The target is the bacterial molybdopterin-guanine dinucleotide biosynthesis protein A.

Target sequence: MLKDLVEAAPLDGYRVRLRFEDGIEGELDLATIIHFEGVFAPLKDLVRFRELAVHPDLGTIYWPNGADLDPVVLYTRITGAPLPKYEAKAIH

Starting nanobody, numbered sequentially rather than by an antibody scheme: QVQLQESGGGLVQPGGSLRLSCTASESSVIILRMGWYRQISGKERELVARIYLIRDVADYSDSVKGRFTITRDNTKNTVYLQMNSLKRGDTAVYYCNALIYEDDRQSYIWGQGTQVTVSS

All structures and effects were computed by comparing predicted interfaces, and none was measured.

The first variant was p.Tyr52Ile+p.Asp104Glu. The binder's Tyr52, in CDR2, lay against and hydrogen-bonded to target Asp68, while the backbone of Asp104, in CDR3, bonded to target Arg77. The pair appeared detrimental to predicted binding and was dropped. The complex could not be placed reliably, leaving neither substitution singly to blame.

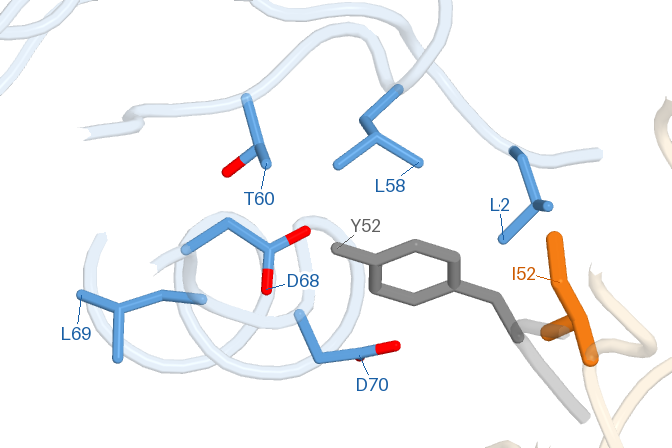
Binder p.Tyr52Ile near target Leu58, Asp68 and Asp70, with the old side chain gray, the new one orange and target residues blue. The close-ups each come from a single predicted structure, whose polar contacts are dashed; the discussion ignores those that don't recur across predictions.

In p.Ser28Val+p.Tyr108Lys, Ser28 of CDR1 had only grazed target Ala90, whereas Tyr108 of CDR3 rested on target Val39 and Phe40 and hydrogen-bonded to Asp68. From what the model said, the pair likely diminished binding greatly, and it was discarded. No credible binding mode emerged. Lysine may have suited that hydrophobic patch poorly, though the valine could also have been responsible.

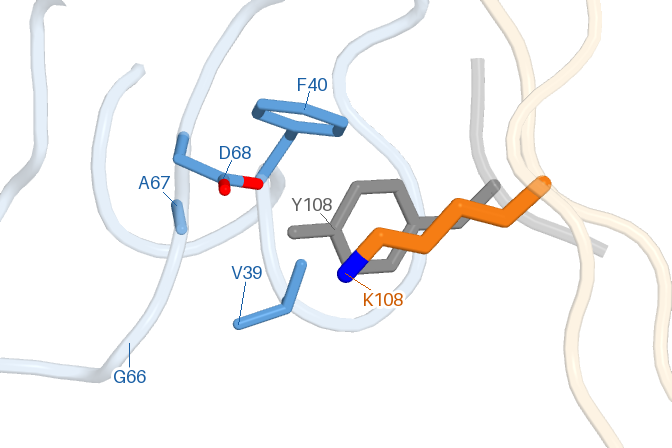
Binder p.Tyr108Lys beside target Val39, Phe40 and Asp68.

Both substitutions of p.Leu99Lys+p.Gln106Glu fell in CDR3. Leu99 had contacted target Phe40, Leu69 and Asp70, and Gln106 lay along Leu69 and Asp70, bonding to the backbones of Ile33 and Asp70. Per the model, binding moved upward, and this became the working design. Lys99 formed a salt bridge and a backbone hydrogen bond with target Asp68, while Glu106 kept the glutamine's contacts and added packing on Ile33. The binder's bonds to target Gly66 were lost. A positive charge plausibly suited this acidic stretch, but the substitutions were not separated.

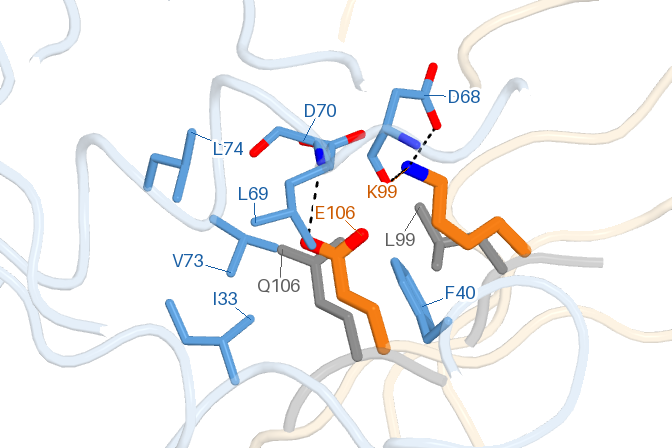
Binder p.Leu99Lys+p.Gln106Glu among target Ile33, Phe40, Asp68, Leu69 and Asp70.

Next, p.Arg50Ile+p.Leu53Trp altered CDR2, where Arg50 formed a salt bridge with target Asp68 and Leu53 leaned on target Tyr86. The combination appeared to harm predicted binding and was not kept. Neither new residue held a lasting contact, and the neighboring Ile54 and Arg55 lost some packing. The missing charge, the bulky tryptophan or both may have been the cause.

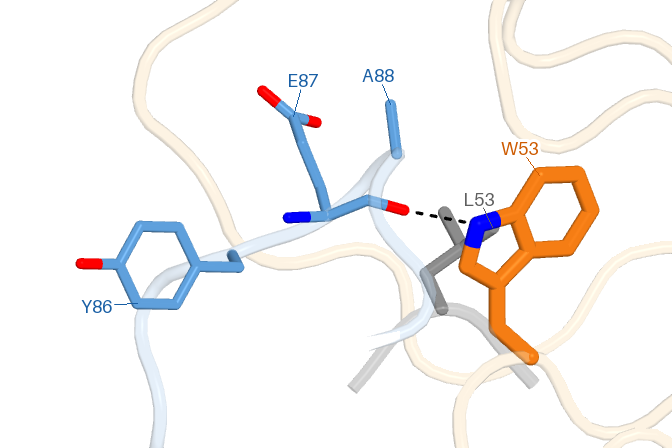
Binder p.Leu53Trp near target Tyr86, Glu87 and Ala88.

The variant p.Lys99Ser+p.Ser107Thr replaced the lysine bound to target Asp68 and a CDR3 serine that brushed target Phe40. The model suggested little effect on binding, so Lys99 and Ser107 stayed. Ser99 lost hold of the target, and Thr107 only skimmed its His35. However, binder Arg33 gained contacts with Asp68 and a salt bridge to Asp70, perhaps covering for the lysine.

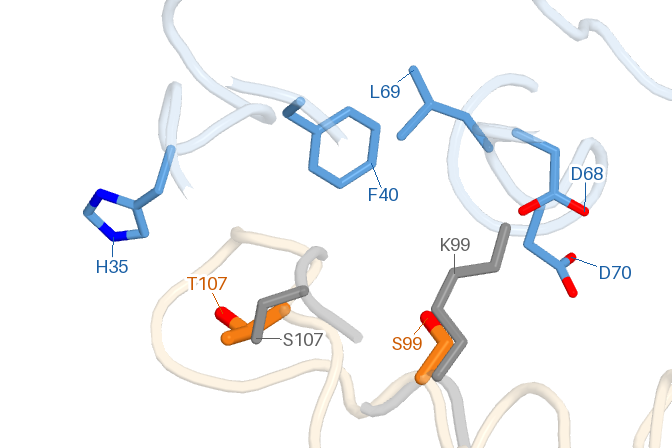
Binder p.Lys99Ser+p.Ser107Thr with target His35, Phe40, Asp68 and Asp70.

A single substitution, p.Leu53Lys, changed the leucine resting on target Tyr86. Modelled binding fell sharply relative to the working design, and leucine was retained. The complex had no dependable arrangement. Together with the tryptophan variant, this suggested a need for a nonpolar side chain of moderate size, possibly to support the shape of CDR2.

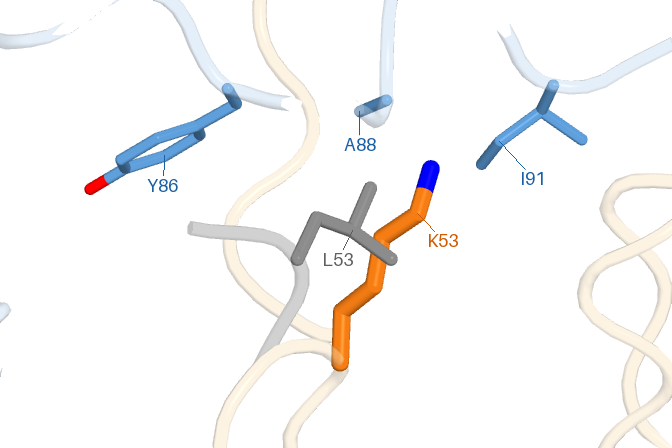
Binder p.Leu53Lys near target Tyr86, Ala88 and Ile91.

With p.Tyr108Gln, the tyrosine covering target Val39 and Phe40 and bonding to Asp68 was changed alone. This appeared inconsequential for predicted binding and was not adopted. Gln108 kept only a faint touch on Val39, so the contacts did not explain the tolerance. Loss of the ring alone probably did not account for the earlier result with Val28 and Lys108.

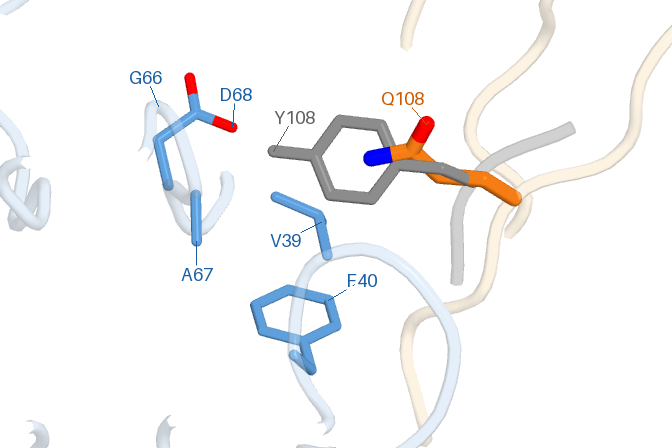
Binder p.Tyr108Gln beside target Val39, Phe40 and Asp68.

In p.Leu32Phe+p.Asp56Thr, Leu32 of CDR1 had sat against target Asp70 and Val73, while Asp56 of CDR2 had no regular partner. According to the model, the pair likely weakened binding severely, and it was set aside. No trustworthy complex was obtained. Phenylalanine may have crowded the site, although an effect of Thr56 on its loop could not be excluded.

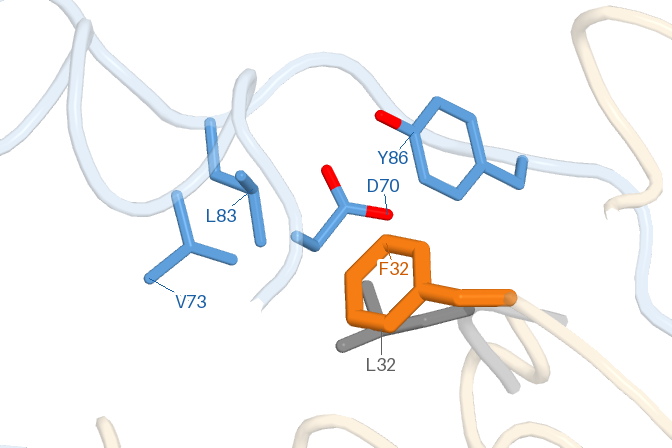
Binder p.Leu32Phe near target Asp70, Val73, Leu83 and Tyr86.

The variant p.Asp56Gln+p.Tyr101Met changed the same aspartate along with CDR3 Tyr101, which contacted target Val73 and Leu83 and hydrogen-bonded to Arg77. Per the model, binding moved downward, leaving the working design unchanged. Gln56 found no partner and Met101 retained only Val73, although binder residues 105 to 107 gained contacts around target Ile34 and His35. Losing the tyrosine's ring and hydroxyl was a plausible cause, but position 56 had now changed in both this weaker variant and the previous one.

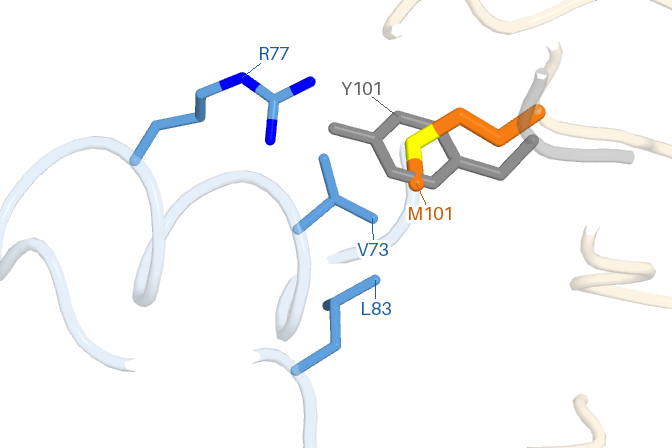
Binder p.Tyr101Met with target Val73, Arg77 and Leu83.

In CDR1, p.Ile30Val+p.Ile31Leu replaced Ile30, which touched target Leu83, and Ile31, which just reached target Tyr86. The pair appeared neutral for predicted binding and was left out. The shorter Val30 lost its contact and Leu31 remained marginal, suggesting that this edge of the interface contributed little.

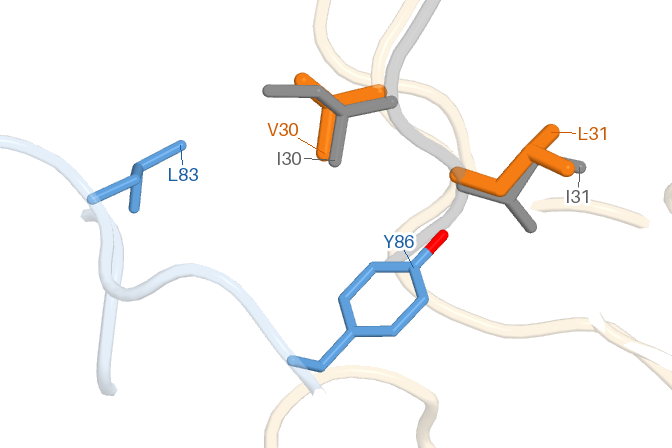
Binder p.Ile30Val+p.Ile31Leu near target Leu83 and Tyr86.

For p.Ala58Thr+p.Ser107Met, the binder's Ala58, in CDR2, had no persistent contact, and Ser107 only glanced off target Phe40. From what the model said, the pair likely enhanced binding, and both entered the working design. Met107 settled against target His35, while Thr58 still had no partner. A long, flexible side chain may have covered the histidine better than serine or threonine could, though an indirect contribution from Thr58 remained possible.

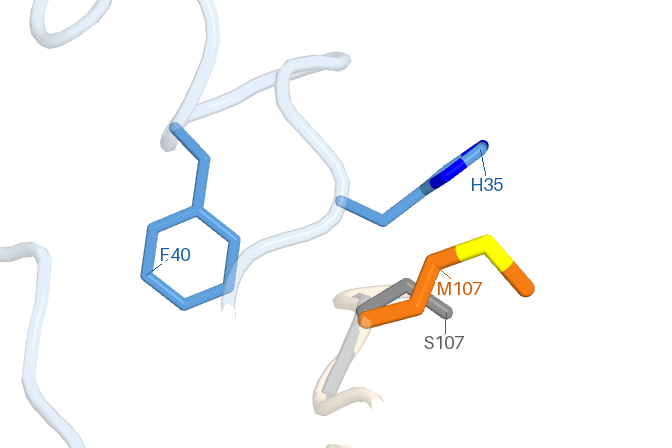
Binder p.Ser107Met beside target His35 and Phe40.

The variant p.Ser27Thr+p.Ile54Phe changed a CDR1 serine with no stable contact and the CDR2 isoleucine lying on target Val72, Pro84 and Tyr86. Modelled binding moved neither up nor down, and the pair was not kept. Thr27 stayed free of the target. Phe54 preserved the isoleucine's contacts and reached Leu83, but binder Arg55 slipped off Val72, which may have offset the gain.

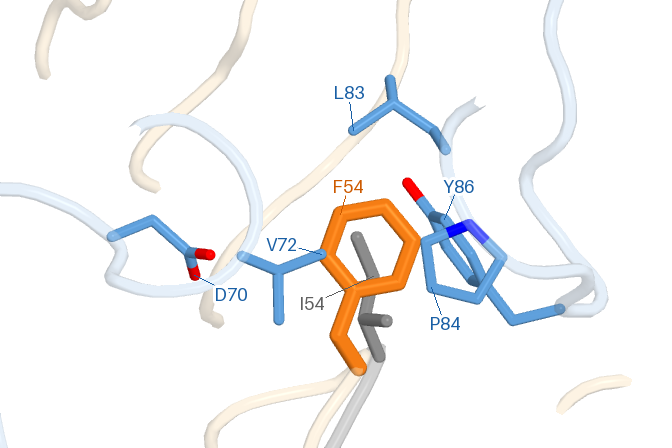
Binder p.Ile54Phe among target Val72, Leu83, Pro84 and Tyr86.

Position 52 was changed alone in p.Tyr52Leu. By this stage the tyrosine rested on target Leu58 rather than Asp68. The substitution appeared beneficial to predicted binding and was carried forward. Leu52 kept the Leu58 contact, while binder Arg33 gained a bond to the target's Gly66 backbone and packing on Asp68, and framework Tyr37 reached target Val39. Binder residues 53 to 55 gave up some contacts. The smaller side chain may have let the nanobody seat more closely around Asp68. The earlier isoleucine differed in branching, background and accompanying substitution, so it was no direct comparison.

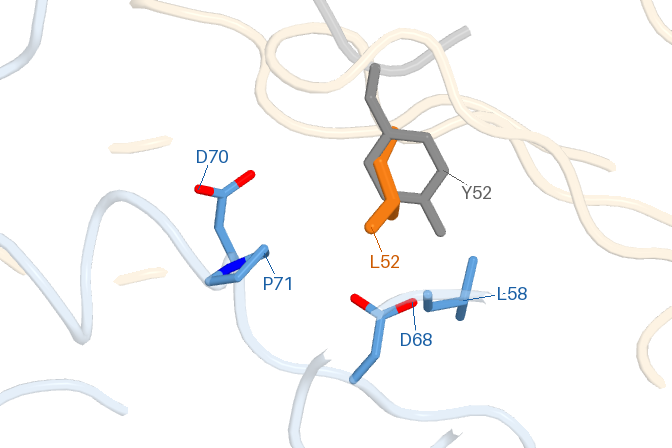
Binder p.Tyr52Leu near target Leu58, Asp68, Asp70 and Pro71.

In p.Ser27Arg+p.Ile54Leu, Ser27 had skimmed target Ile91, and Ile54 lay against target Val72 and Tyr86. The model indicated that binding was likely unaffected, and the working design stood. Arg27 found no steady partner, and Leu54 reproduced the isoleucine's contacts, as might be expected of a similar hydrophobic residue.

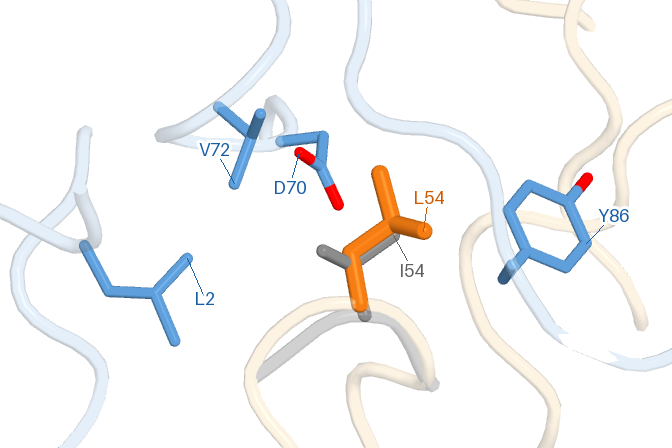
Binder p.Ile54Leu, from the paired variant, near target Val72 and Tyr86.

Then p.Ile54Leu was tried alone, again replacing the isoleucine on target Val72 and Tyr86. Per the model, binding held level, so isoleucine stayed. Leu54 touched only Val72, while binder Arg55 regained a bond to the backbone of target Leu58. Position 54 seemed to accept several hydrophobic shapes.

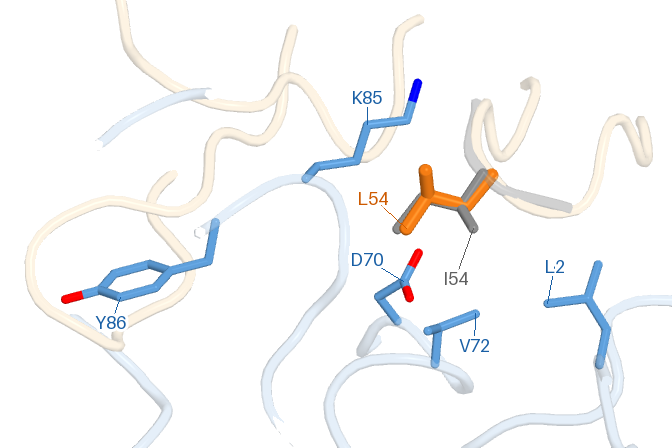
Binder p.Ile54Leu on its own, near target Val72, Lys85 and Tyr86.

The variant p.Arg55Asn+p.Glu106Thr changed two well-connected residues. Arg55 formed a salt bridge with target Asp4 and lay across Leu2, Pro71 and Val72. Glu106 bonded to the backbones of target Ile33, His35 and Asp70 and nestled against Phe40 and Leu69. The pair appeared highly detrimental to predicted binding and was rejected. The complex could no longer be positioned with confidence. Both replacements were shorter and uncharged, so either could have removed an anchor.

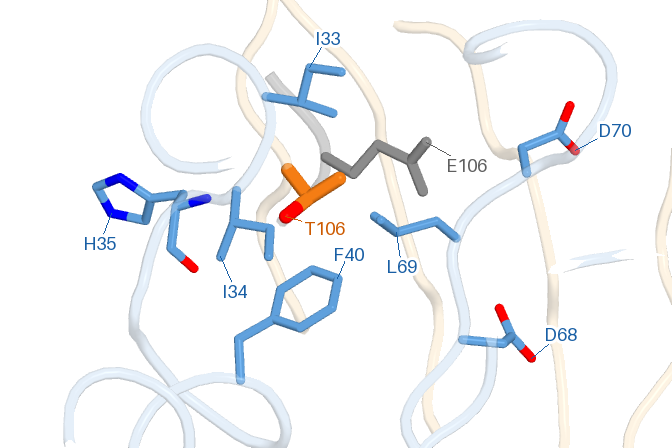
Binder p.Glu106Thr, laid onto the earlier design's pose, with target Ile33, His35, Phe40, Leu69 and Asp70.

The best design carried p.Tyr52Leu+p.Ala58Thr+p.Leu99Lys+p.Gln106Glu+p.Ser107Met. It was predicted to bind far better than the starting nanobody, with a confidently modelled interface.

Its sequence: QVQLQESGGGLVQPGGSLRLSCTASESSVIILRMGWYRQISGKERELVARILLIRDVTDYSDSVKGRFTITRDNTKNTVYLQMNSLKRGDTAVYYCNAKIYEDDREMYIWGQGTQVTVSS

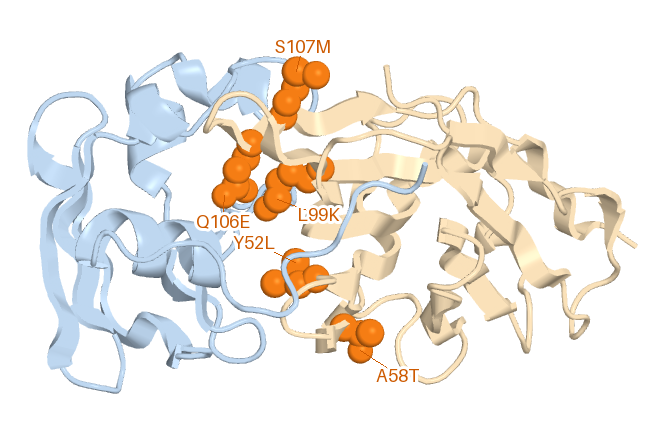
The whole final complex, with the target pale blue, the binder pale orange and side chains that differ from the start as orange spheres.

Overall, the predictions favored positive charge around target Asp68, supplied by binder Arg33, Arg50 and Lys99, although the lysine seemed replaceable. They also favored a CDR3 that followed the target backbone from Ile33 to His35, with a long polar residue at 106 and methionine at 107. Leucine was preferred to tyrosine at 52, against target Leu58. Around target Val72 and Val73, the best models retained Leu32, a hydrophobic residue at 54, Arg55 reaching to Asp4, and Tyr101 reaching to Arg77. Binder positions 27, 30 and 31 tolerated the changes tried, and 108 accepted glutamine.

The clearest thing to avoid was lysine at binder position 53. On the weaker evidence of paired substitutions, the predictions also discouraged aromatic bulk at 32 or 53, lysine at 108, shortening 55 or 106, and replacing Arg50, Asp56 or Tyr101.